# Tuning a minibinder against a ferritin-like protein

A phenylalanine on one of the target's helices marks this site, amid a nonpolar patch with charged residues around its rim. The target is a ferritin-like diiron domain-containing protein from Franconibacter, and the binder is an 84-residue helical minibinder.

Target sequence: MPTREIFQKLNAQVNREFNASHLYLRLSDWCTEHNLNGAATFLRNQAKNNVTQMMSLFDYMKQEGADPIIGATPVSACDCRSLEELFLRTLEDLKQRSASLSDLTLLAKDCHDDATCRVLESLAASHAENRQFLQALLEEVRAASREGVPLADTDRGFLNLVNYEHHSSV

Starting binder: SEYSEKEVRKILKILKKMNLTKEEWEKLYDKYAYLFLHFMYVILNKSFSKEFRIDVAEVYIFVLKRIGDGKLASKLEKVLKSLK

Backbone model:
Amino acid sequence: MPTREIFQKLNAQVNREFNASHLYLRLSDWCTEHNLNGAATFLRNQAKNNVTQMMSLFDYMKQEGADPIIGATPVSACDCRSLEELFLRTLEDLKQRSASLSDLTLLAKDCHDDATCRVLESLAASHAENRQFLQALLEEVRAASREGVPLADTDRGFLNLVNYEHHSSV
Amino acid sequence: SEYSEKEVRKILKILKKMNLTKEEWEKLYDKYAYLFLHFMYVILNKSFSKEFRIDVAEVYIFVLKRIGDGKLASKLEKVLKSLK
């Protein structure tokens, strides 16, 4: 059974995950404004997937008798200068969310809260998978830049990747 | 960009009337991602009336089922049940 302290930190994590969805949509807007429709579509899909991940945590809290509080405080404008910087931002956000999740998991372990540990470890596995995918996309952008490949060609590759995975999403 | 309750209620009426294919719902859902993120905010935020949260949840669940997102639809159905 989660303690009050664990519930408070679960609530903070729910809001971190929800805020990540807002970040992804703002970055998607930047992509659309720069005619990068492949990256824009990917980021909108990431926002949707992240809402589902957030809801897994929200649902667990409700199941255990907590009443989560959602505060949406989206950042205003994206000031990215490049697609590389954009993906670096997604990775930094994910790194921060994973770090807070890891700290919360250690607290749950110290409290012998096995059920909470399992939920948090499942989310951590999703974070690891997302990190690997985002890192691969960042490398595609960096490789294209090194080889002088036009950004539009790299972006079309993202559309193919998004369409390929459309049916088999988690 | 923030949506008022009156604006959202108008949008809910429009969405309920739409007869779209799955592919057309997917495109609409993708195009208006901010709207649907706002729907999540309304559904999950207790500062809104229960009636409003219920109305938004019912429409959002309908849309999610049309696009085949059963995972999120199922989670929102649990929230809807607790609101009623």
């Amino acid at each position: 059974m989660p303690t009050r302290e664990i519930f408070q930190k679960l609530n903070a994590q729910v809001n971190r995950e929800f805020n990540a969805s807002h970040l992804y949509l703002r970055l998607s807007d930047w992509c659309t404004e720069h005619n990068l429709n492949g990256a824009a579509t990917f980021l909108r899909n990431q926002a949707k997937n992240n809402v589902t991940q957030m809801m897994s945590l929200f649902d667990y809290m409700k199941q255990e008798g907590a009443d989560p509080i959602i505060g949406a405080t989206p950042v205003s404008a994206c000031d990215c200068r490049s697609l590389e910087e954009l993906f670096l931002r997604t990775l930094e956000d994910l790194k921060q969310r994973s770090a807070s999740l890891s700290d919360l998991t250690l607290l749950a372990k110290d409290c012998h809260d096995d059920a909470t540990c399992r939920v948090l470890e499942s989310l951590a596995a999703s974070h690891a998978e997302n990190r690997q995918f985002l890192q691969a996309l960042l490398e595609e952008v960096r490789a294209a830049s090194r080889e002088g490949v036009p950004l539009a060609d790299t972006d079309r590759g993202f559309l193919n990747l998004v369409n390929y995975e459309h049916h088999s999403s988690v | 960009s923030e949506y008022s309750e009156k604006e959202v209620r108008k949008i809910l009426k429009i969405l309920k009337k739409m007869n779209l294919t799955k592919e057309e719902w997917e495109k609409l859902y993708d195009k208006y991602a901010y709207l649907f993120l706002h729907f999540m905010y309304v559904i999950l935020n207790k500062s809104f009336s229960k009636e409003f949260r219920i109305d938004v949840a019912e429409v959002y669940i309908f849309v999610l089922k049309r696009i085949g997102d059963g995972k999120l639809a199922s989670k929102l159905e649990k929230v809807l049940k607790s609101l009623k």

That phenylalanine is target F18. At the start, L37, M40 and Y41 from the binder's third helix rest against it, while the second and fifth helices touch neighbouring surfaces. All structures and changes in binding described here are computed, and none has been confirmed by measurement. Each design builds on the best design so far.

## Design 1

Logged L72G, K75N and S82Y. Predicted affinity for the target: much worse. In helix 5, glycine gives up the leucine's contacts with target V51 and M55, and may also weaken the helix. N75 still touches target M55 and Y82 settles against target K62. Glycine is the likeliest cause, though it is not isolated.

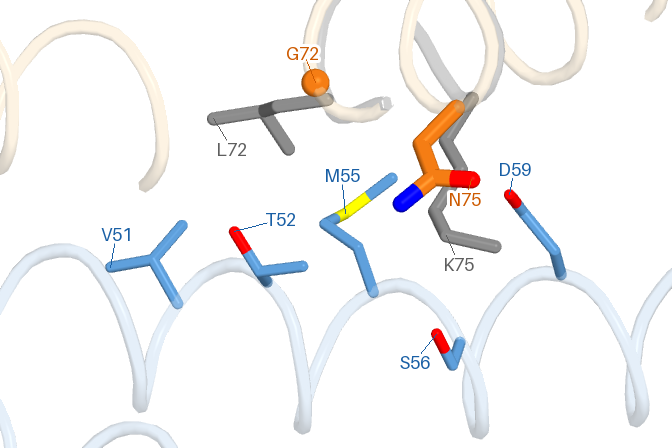
K75N and L72G near target V51, M55 and D59, with old side chains gray, new ones orange and target residues blue. These views use one predicted model apiece and draw its polar contacts as dashes; only those that persist from model to model count as bonds in the text.

## Design 2

The predicted affinity of the L44E variant, set against the starting design, comes out far behind. L44, in helix 3, nestles among target M54, M55, F58 and I70. With glutamate the binder cannot be placed reliably, probably because burying a charge in this nonpolar pocket is costly.

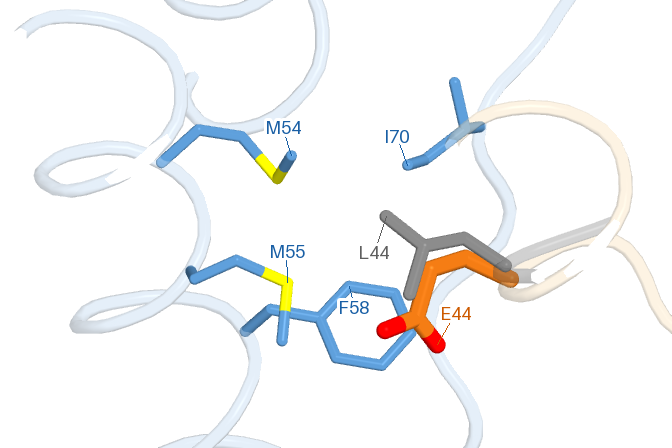
L44E with target M54, M55, F58 and I70.

## Design 3

Once L37D is in the sequence, affinity is expected to be much lower. Leucine covers target F18, S21, H22 and L25. Aspartate keeps L25 and hydrogen-bonds to S21, which apparently cannot repay the lost packing against the rings of F18 and H22.

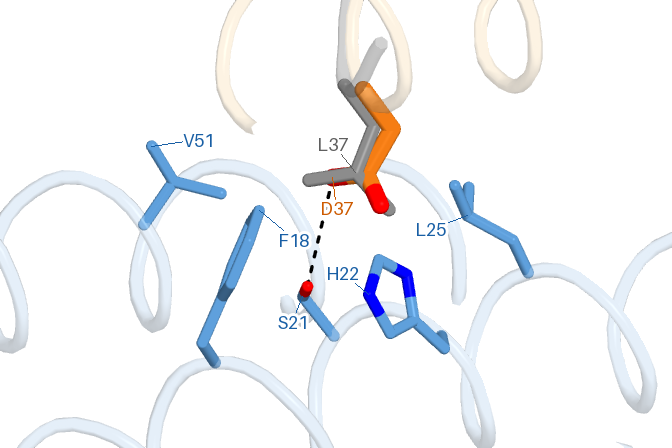
L37D beside target F18, S21, H22 and L25.

## Design 4

With E26K, A33E and L44W, modelled engagement with the target fades sharply. Beforehand, E26 has no stable partner, A33 touches target L25 and L44 fills its pocket. The new complex is too uncertain to read. An oversized tryptophan or a charge beside target L25 could be responsible.

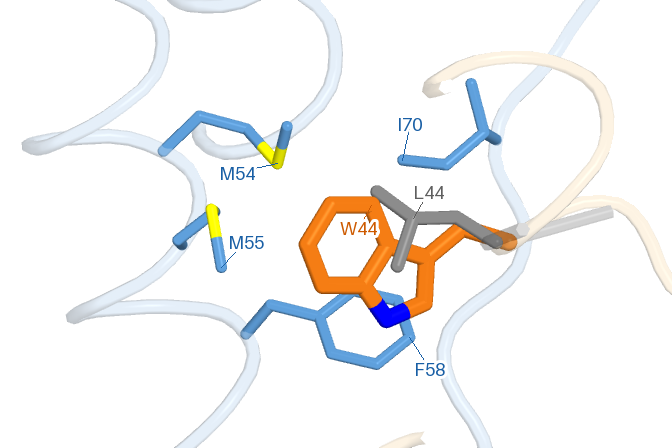
L44W with target M54, M55, F58 and I70.

## Design 5

L44F in the binder, compared with the starting design, produces looser predicted binding. The residue gains a backbone hydrogen bond with target I70 but loses target M54, while binder Y41 leaves target F18 and binder L72 leaves target M55. The bulkier ring seems to unsettle the surrounding fit.

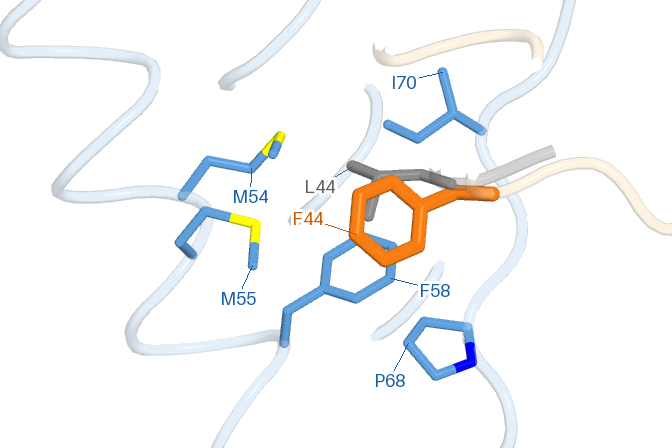
L44F among target M54, M55, F58 and I70.

## Design 6

Predicted binding with K71E improves. The helix 5 lysine has no lasting contact, whereas glutamate lies against target T52. No salt bridge appears, so the contacts leave the role of the charge reversal unclear. K71E is carried forward.

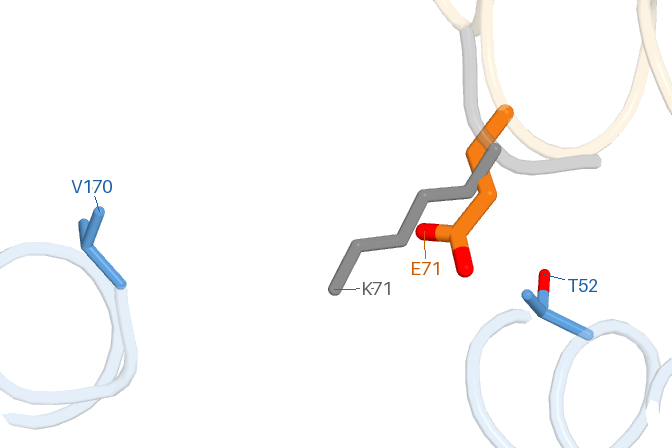
K71E with target T52 and V170.

## Design 7

Logged L72I, K75A and K78L. Predicted affinity for the target: worsened. I72 keeps target V51 but misses M55, A75 cannot make the lysine's salt bridge to target D59, and L78 finds no partner. Both poorer packing and lost charge pairing on helix 5 may contribute.

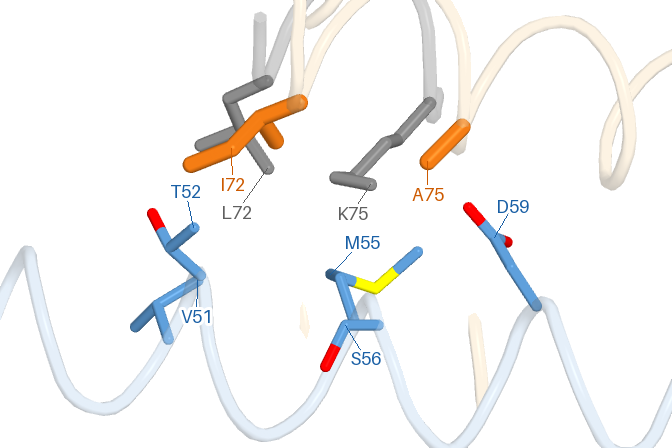
K75A and L72I near target V51, M55 and D59.

## Design 8

The computed affinity of the variant with L44M and E71D, set against the best design so far, comes out far behind. Methionine touches the same pocket residues as leucine, the shorter D71 only grazes target T52, and binder K75 loses its bridge to target D59. These modest shifts do not fully explain so large a drop.

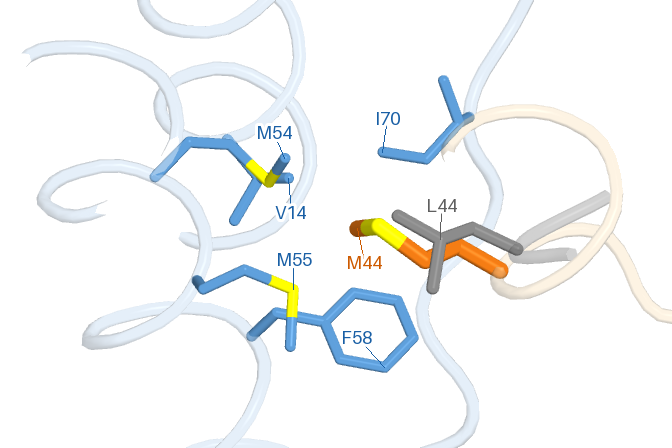
L44M with target M54, M55, F58 and I70.

## Design 9

Once L37I, L44I and V79I are in the sequence, affinity is expected to be about unchanged. I37 trades target S21 and H22 for A47 and V51, I44 loses target M55, and I79 settles on target F58. Nonpolar gains and losses may cancel. None of the substitutions is kept.

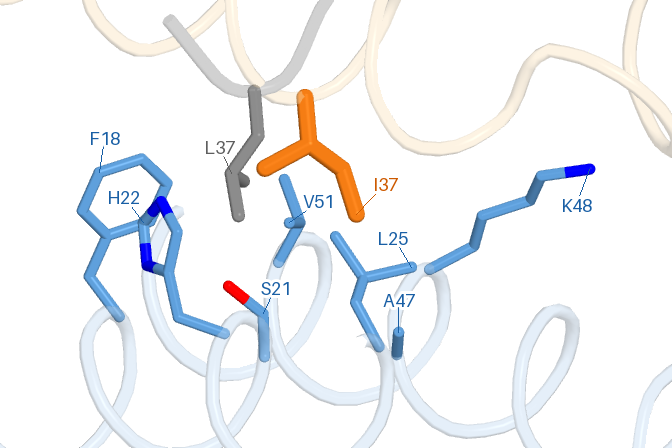
L37I beside target F18, L25, A47 and V51.

## Design 10

With D30R, L37F and E71D, modelled engagement likely remains steady. In helix 2, R30 forfeits salt bridges to target R44 and K48, although binder D69 now pairs with K48. F37 retains the leucine's partners, and D71 draws back from target T52. A gain could be masking a loss, and the set is not retained.

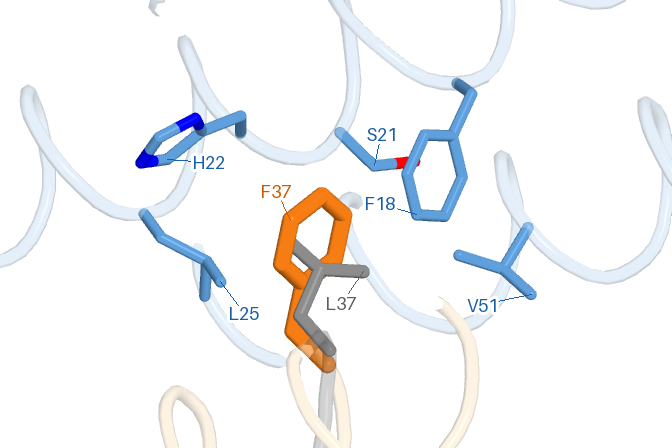
L37F beside target F18, S21, H22 and L25.

## Design 11

Y29F and L37F in the binder, compared with the best design so far, produce tighter predicted binding. F29 rests on target K48 as tyrosine does, and binder D69 gains a salt bridge to that lysine. F37 keeps the leucine's contacts and extends to target V51. Broader nonpolar coverage plausibly helps, but neither substitution is tested alone. Both are carried forward.

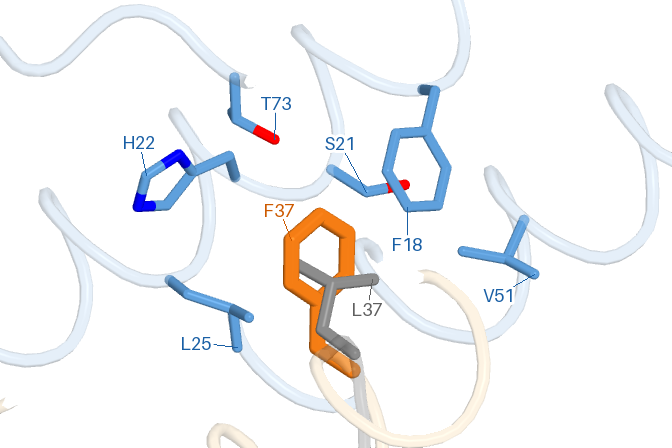
L37F with target F18, H22, L25 and V51.

## Design 12

Predicted binding with E71Y, L72F and K75N worsens greatly. The new rings keep their predecessors' partners, but N75 loses the contact with target M55, the hydrogen bond to S56 and the salt bridge to D59. Binder F37 and L44 also shed packing, which may reflect crowding by F72.

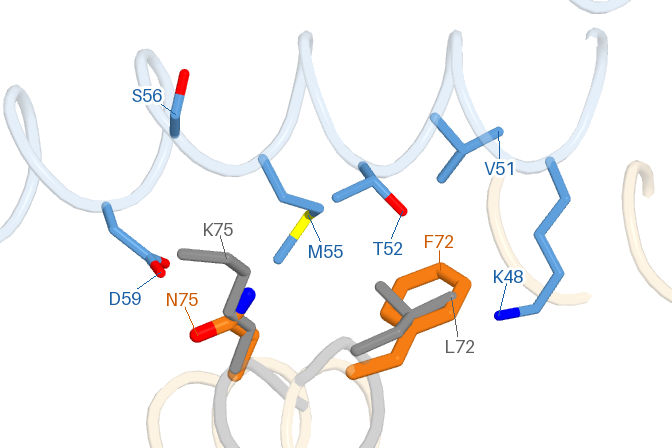
K75N and L72F near target V51, M55, S56 and D59.

## Design 13

Logged D30E and D69E. Predicted affinity for the target: worsened. The longer acids keep their respective salt bridges to target R44 and K48. E30 gains a hydrogen bond to target T41 but loses the backbone one to R44. The contacts offer no clear explanation, though more flexible side chains may cost more to hold in place.

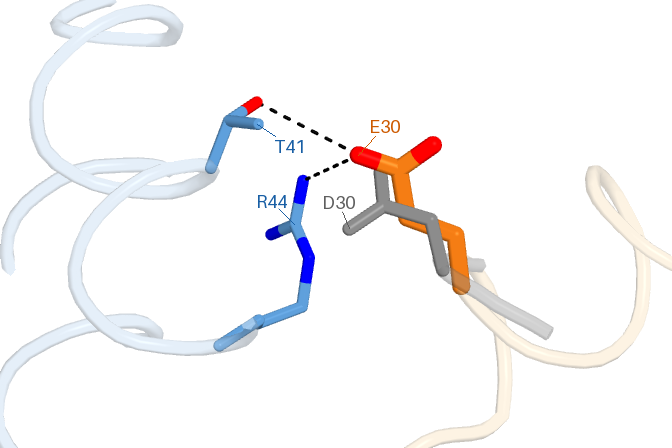
D30E with target T41 and R44.

## Design 14

The predicted affinity of the variant with Y34H and E71K comes out about even with the best design so far. In helix 3, H34 gives up target H22 and a hydrogen bond to the R26 backbone, bonding instead to target D29. K71 still touches target T52. Since design 6 favors glutamate there, histidine may be offsetting its removal. The pair is set aside.

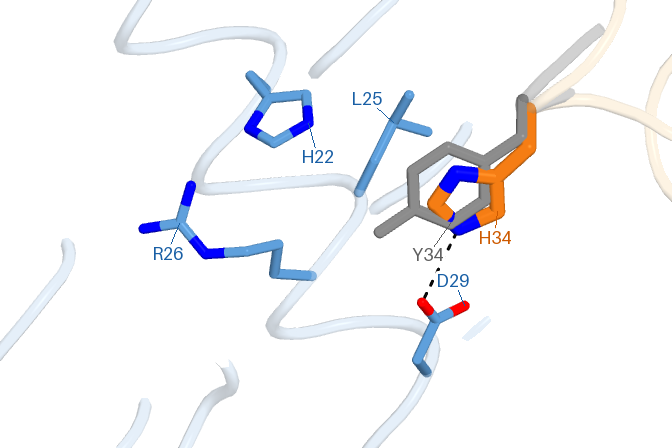
Y34H beside target H22, L25, R26 and D29.

## Design 15

Once D30N, K46E and L76F are in the sequence, affinity is expected to be lower. Neutral N30 loses the salt bridge to target R44, and loop residue E46 faces target D67 with a like charge where lysine forms a bridge. F76 gains packing against target M55, apparently too little to compensate.

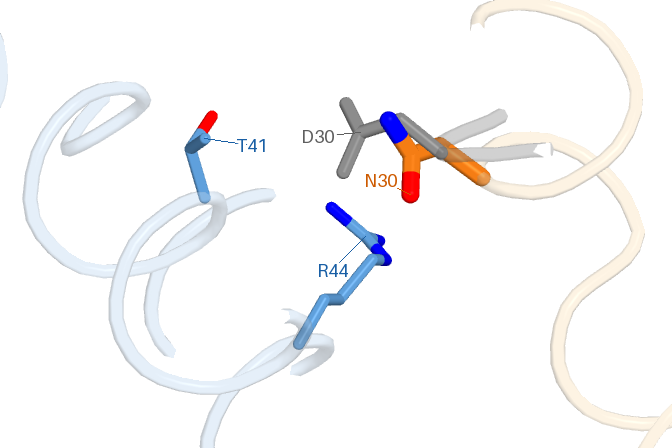
D30N with target T41 and R44.

## Design 16

The L44F variant's modelled engagement, now with F29, F37 and E71 present, fades steeply. The ring touches target M55, F58 and I70 just as leucine does, but binder F37 loses target V51 and binder K75 loses its hydrogen bond to target S56. As in design 5, bulk here seems to disturb contacts elsewhere.

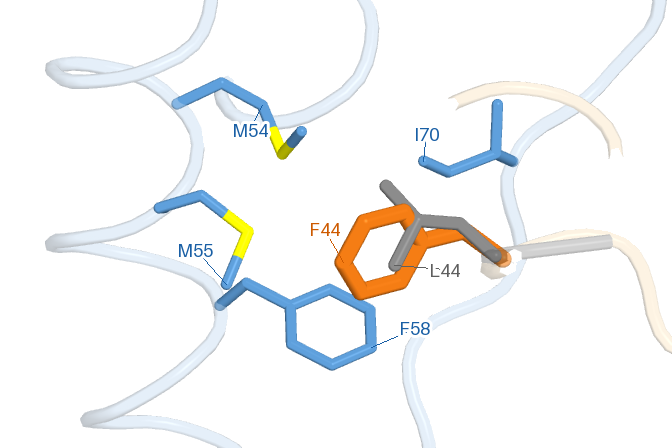
L44F among target M54, M55, F58 and I70.

## Design 17

Y34H, K75Y and S82N, compared with the best design so far, produce tighter predicted binding. H34 again hydrogen-bonds to target D29. Y75 gives up the lysine's polar bonds and lies across target M55, S56 and D59, while binder K78 takes over the bridge to D59. N82, like serine, only brushes target K62. Aromatic packing with the charge pairing preserved may explain the gain, but the credit cannot be divided. All three are carried forward.

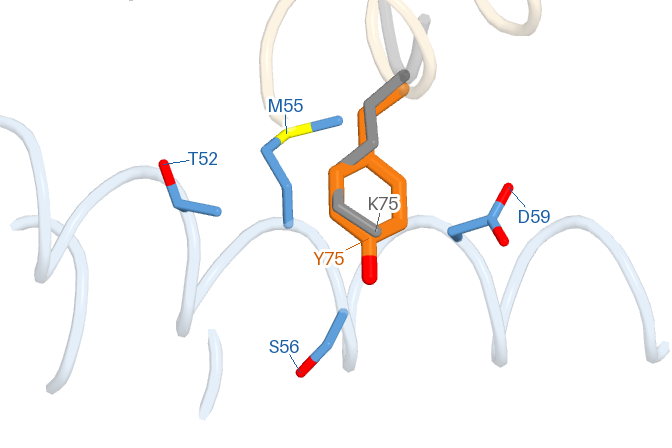
K75Y with target T52, M55, S56 and D59.

## Design 18

Predicted binding with F37I, Y41L and E71Q roughly holds. I37 loses target S21 and V51, L41 loses target I70, and Q71 stays on target T52. Both smaller nonpolar residues still cover target F18, which may be why the losses are tolerated. These substitutions are not kept.

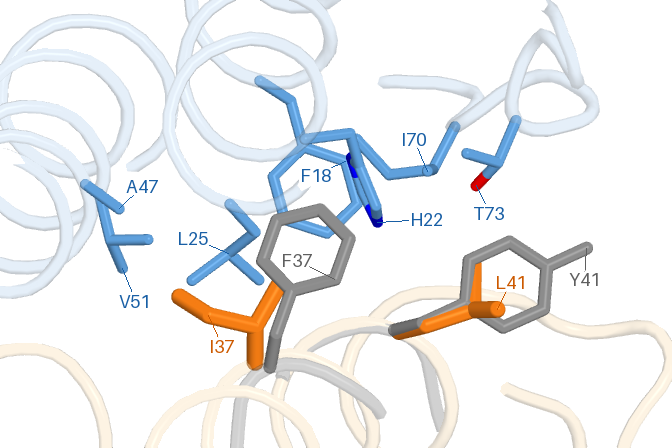
F37I and Y41L near target F18, L25, V51 and I70.

## The final design and what the target wants

Design 17 is the best overall, with far stronger predicted binding than the start and a confidently modelled interface. It carries Y29F, Y34H, L37F, K71E, K75Y and S82N.

Final binder: SEYSEKEVRKILKILKKMNLTKEEWEKLFDKYAHLFFHFMYVILNKSFSKEFRIDVAEVYIFVLKRIGDGELASYLEKVLKNLK

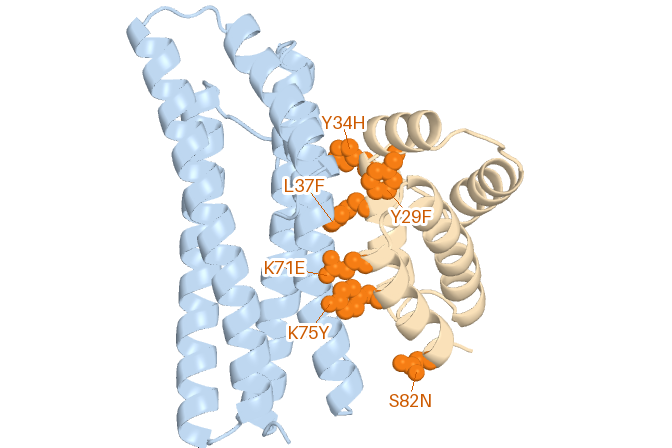
The whole final complex, with the target pale blue, the binder pale orange and side chains that differ from the start as orange spheres.

The predictions favor a nonpolar core in which binder positions 37, 40, 41 and 44 cover target F18, L25, V51, M55, F58 and I70. Position 44 suits leucine, with isoleucine tolerated in one combination. Phenylalanine and glutamate are disfavored there, as are the designs containing tryptophan or methionine. Position 37 accepts leucine, isoleucine or phenylalanine, but not aspartate.

On helix 5, the favored arrangement puts E71 on target T52, L72 on target V51 and Y75 across target M55, S56 and D59. Every design replacing L72 falls behind, although each also changes position 75.

At the rim, the predictions favor complementary charges: short acids at binder positions 30 and 69 for target R44 and K48, and lysines at 46 and 78 for target D67 and D59. Binder H34 supplies a hydrogen bond to target D29. The main things to avoid are acids in the core, extra bulk at position 44 and, less certainly, a negative charge facing target D67.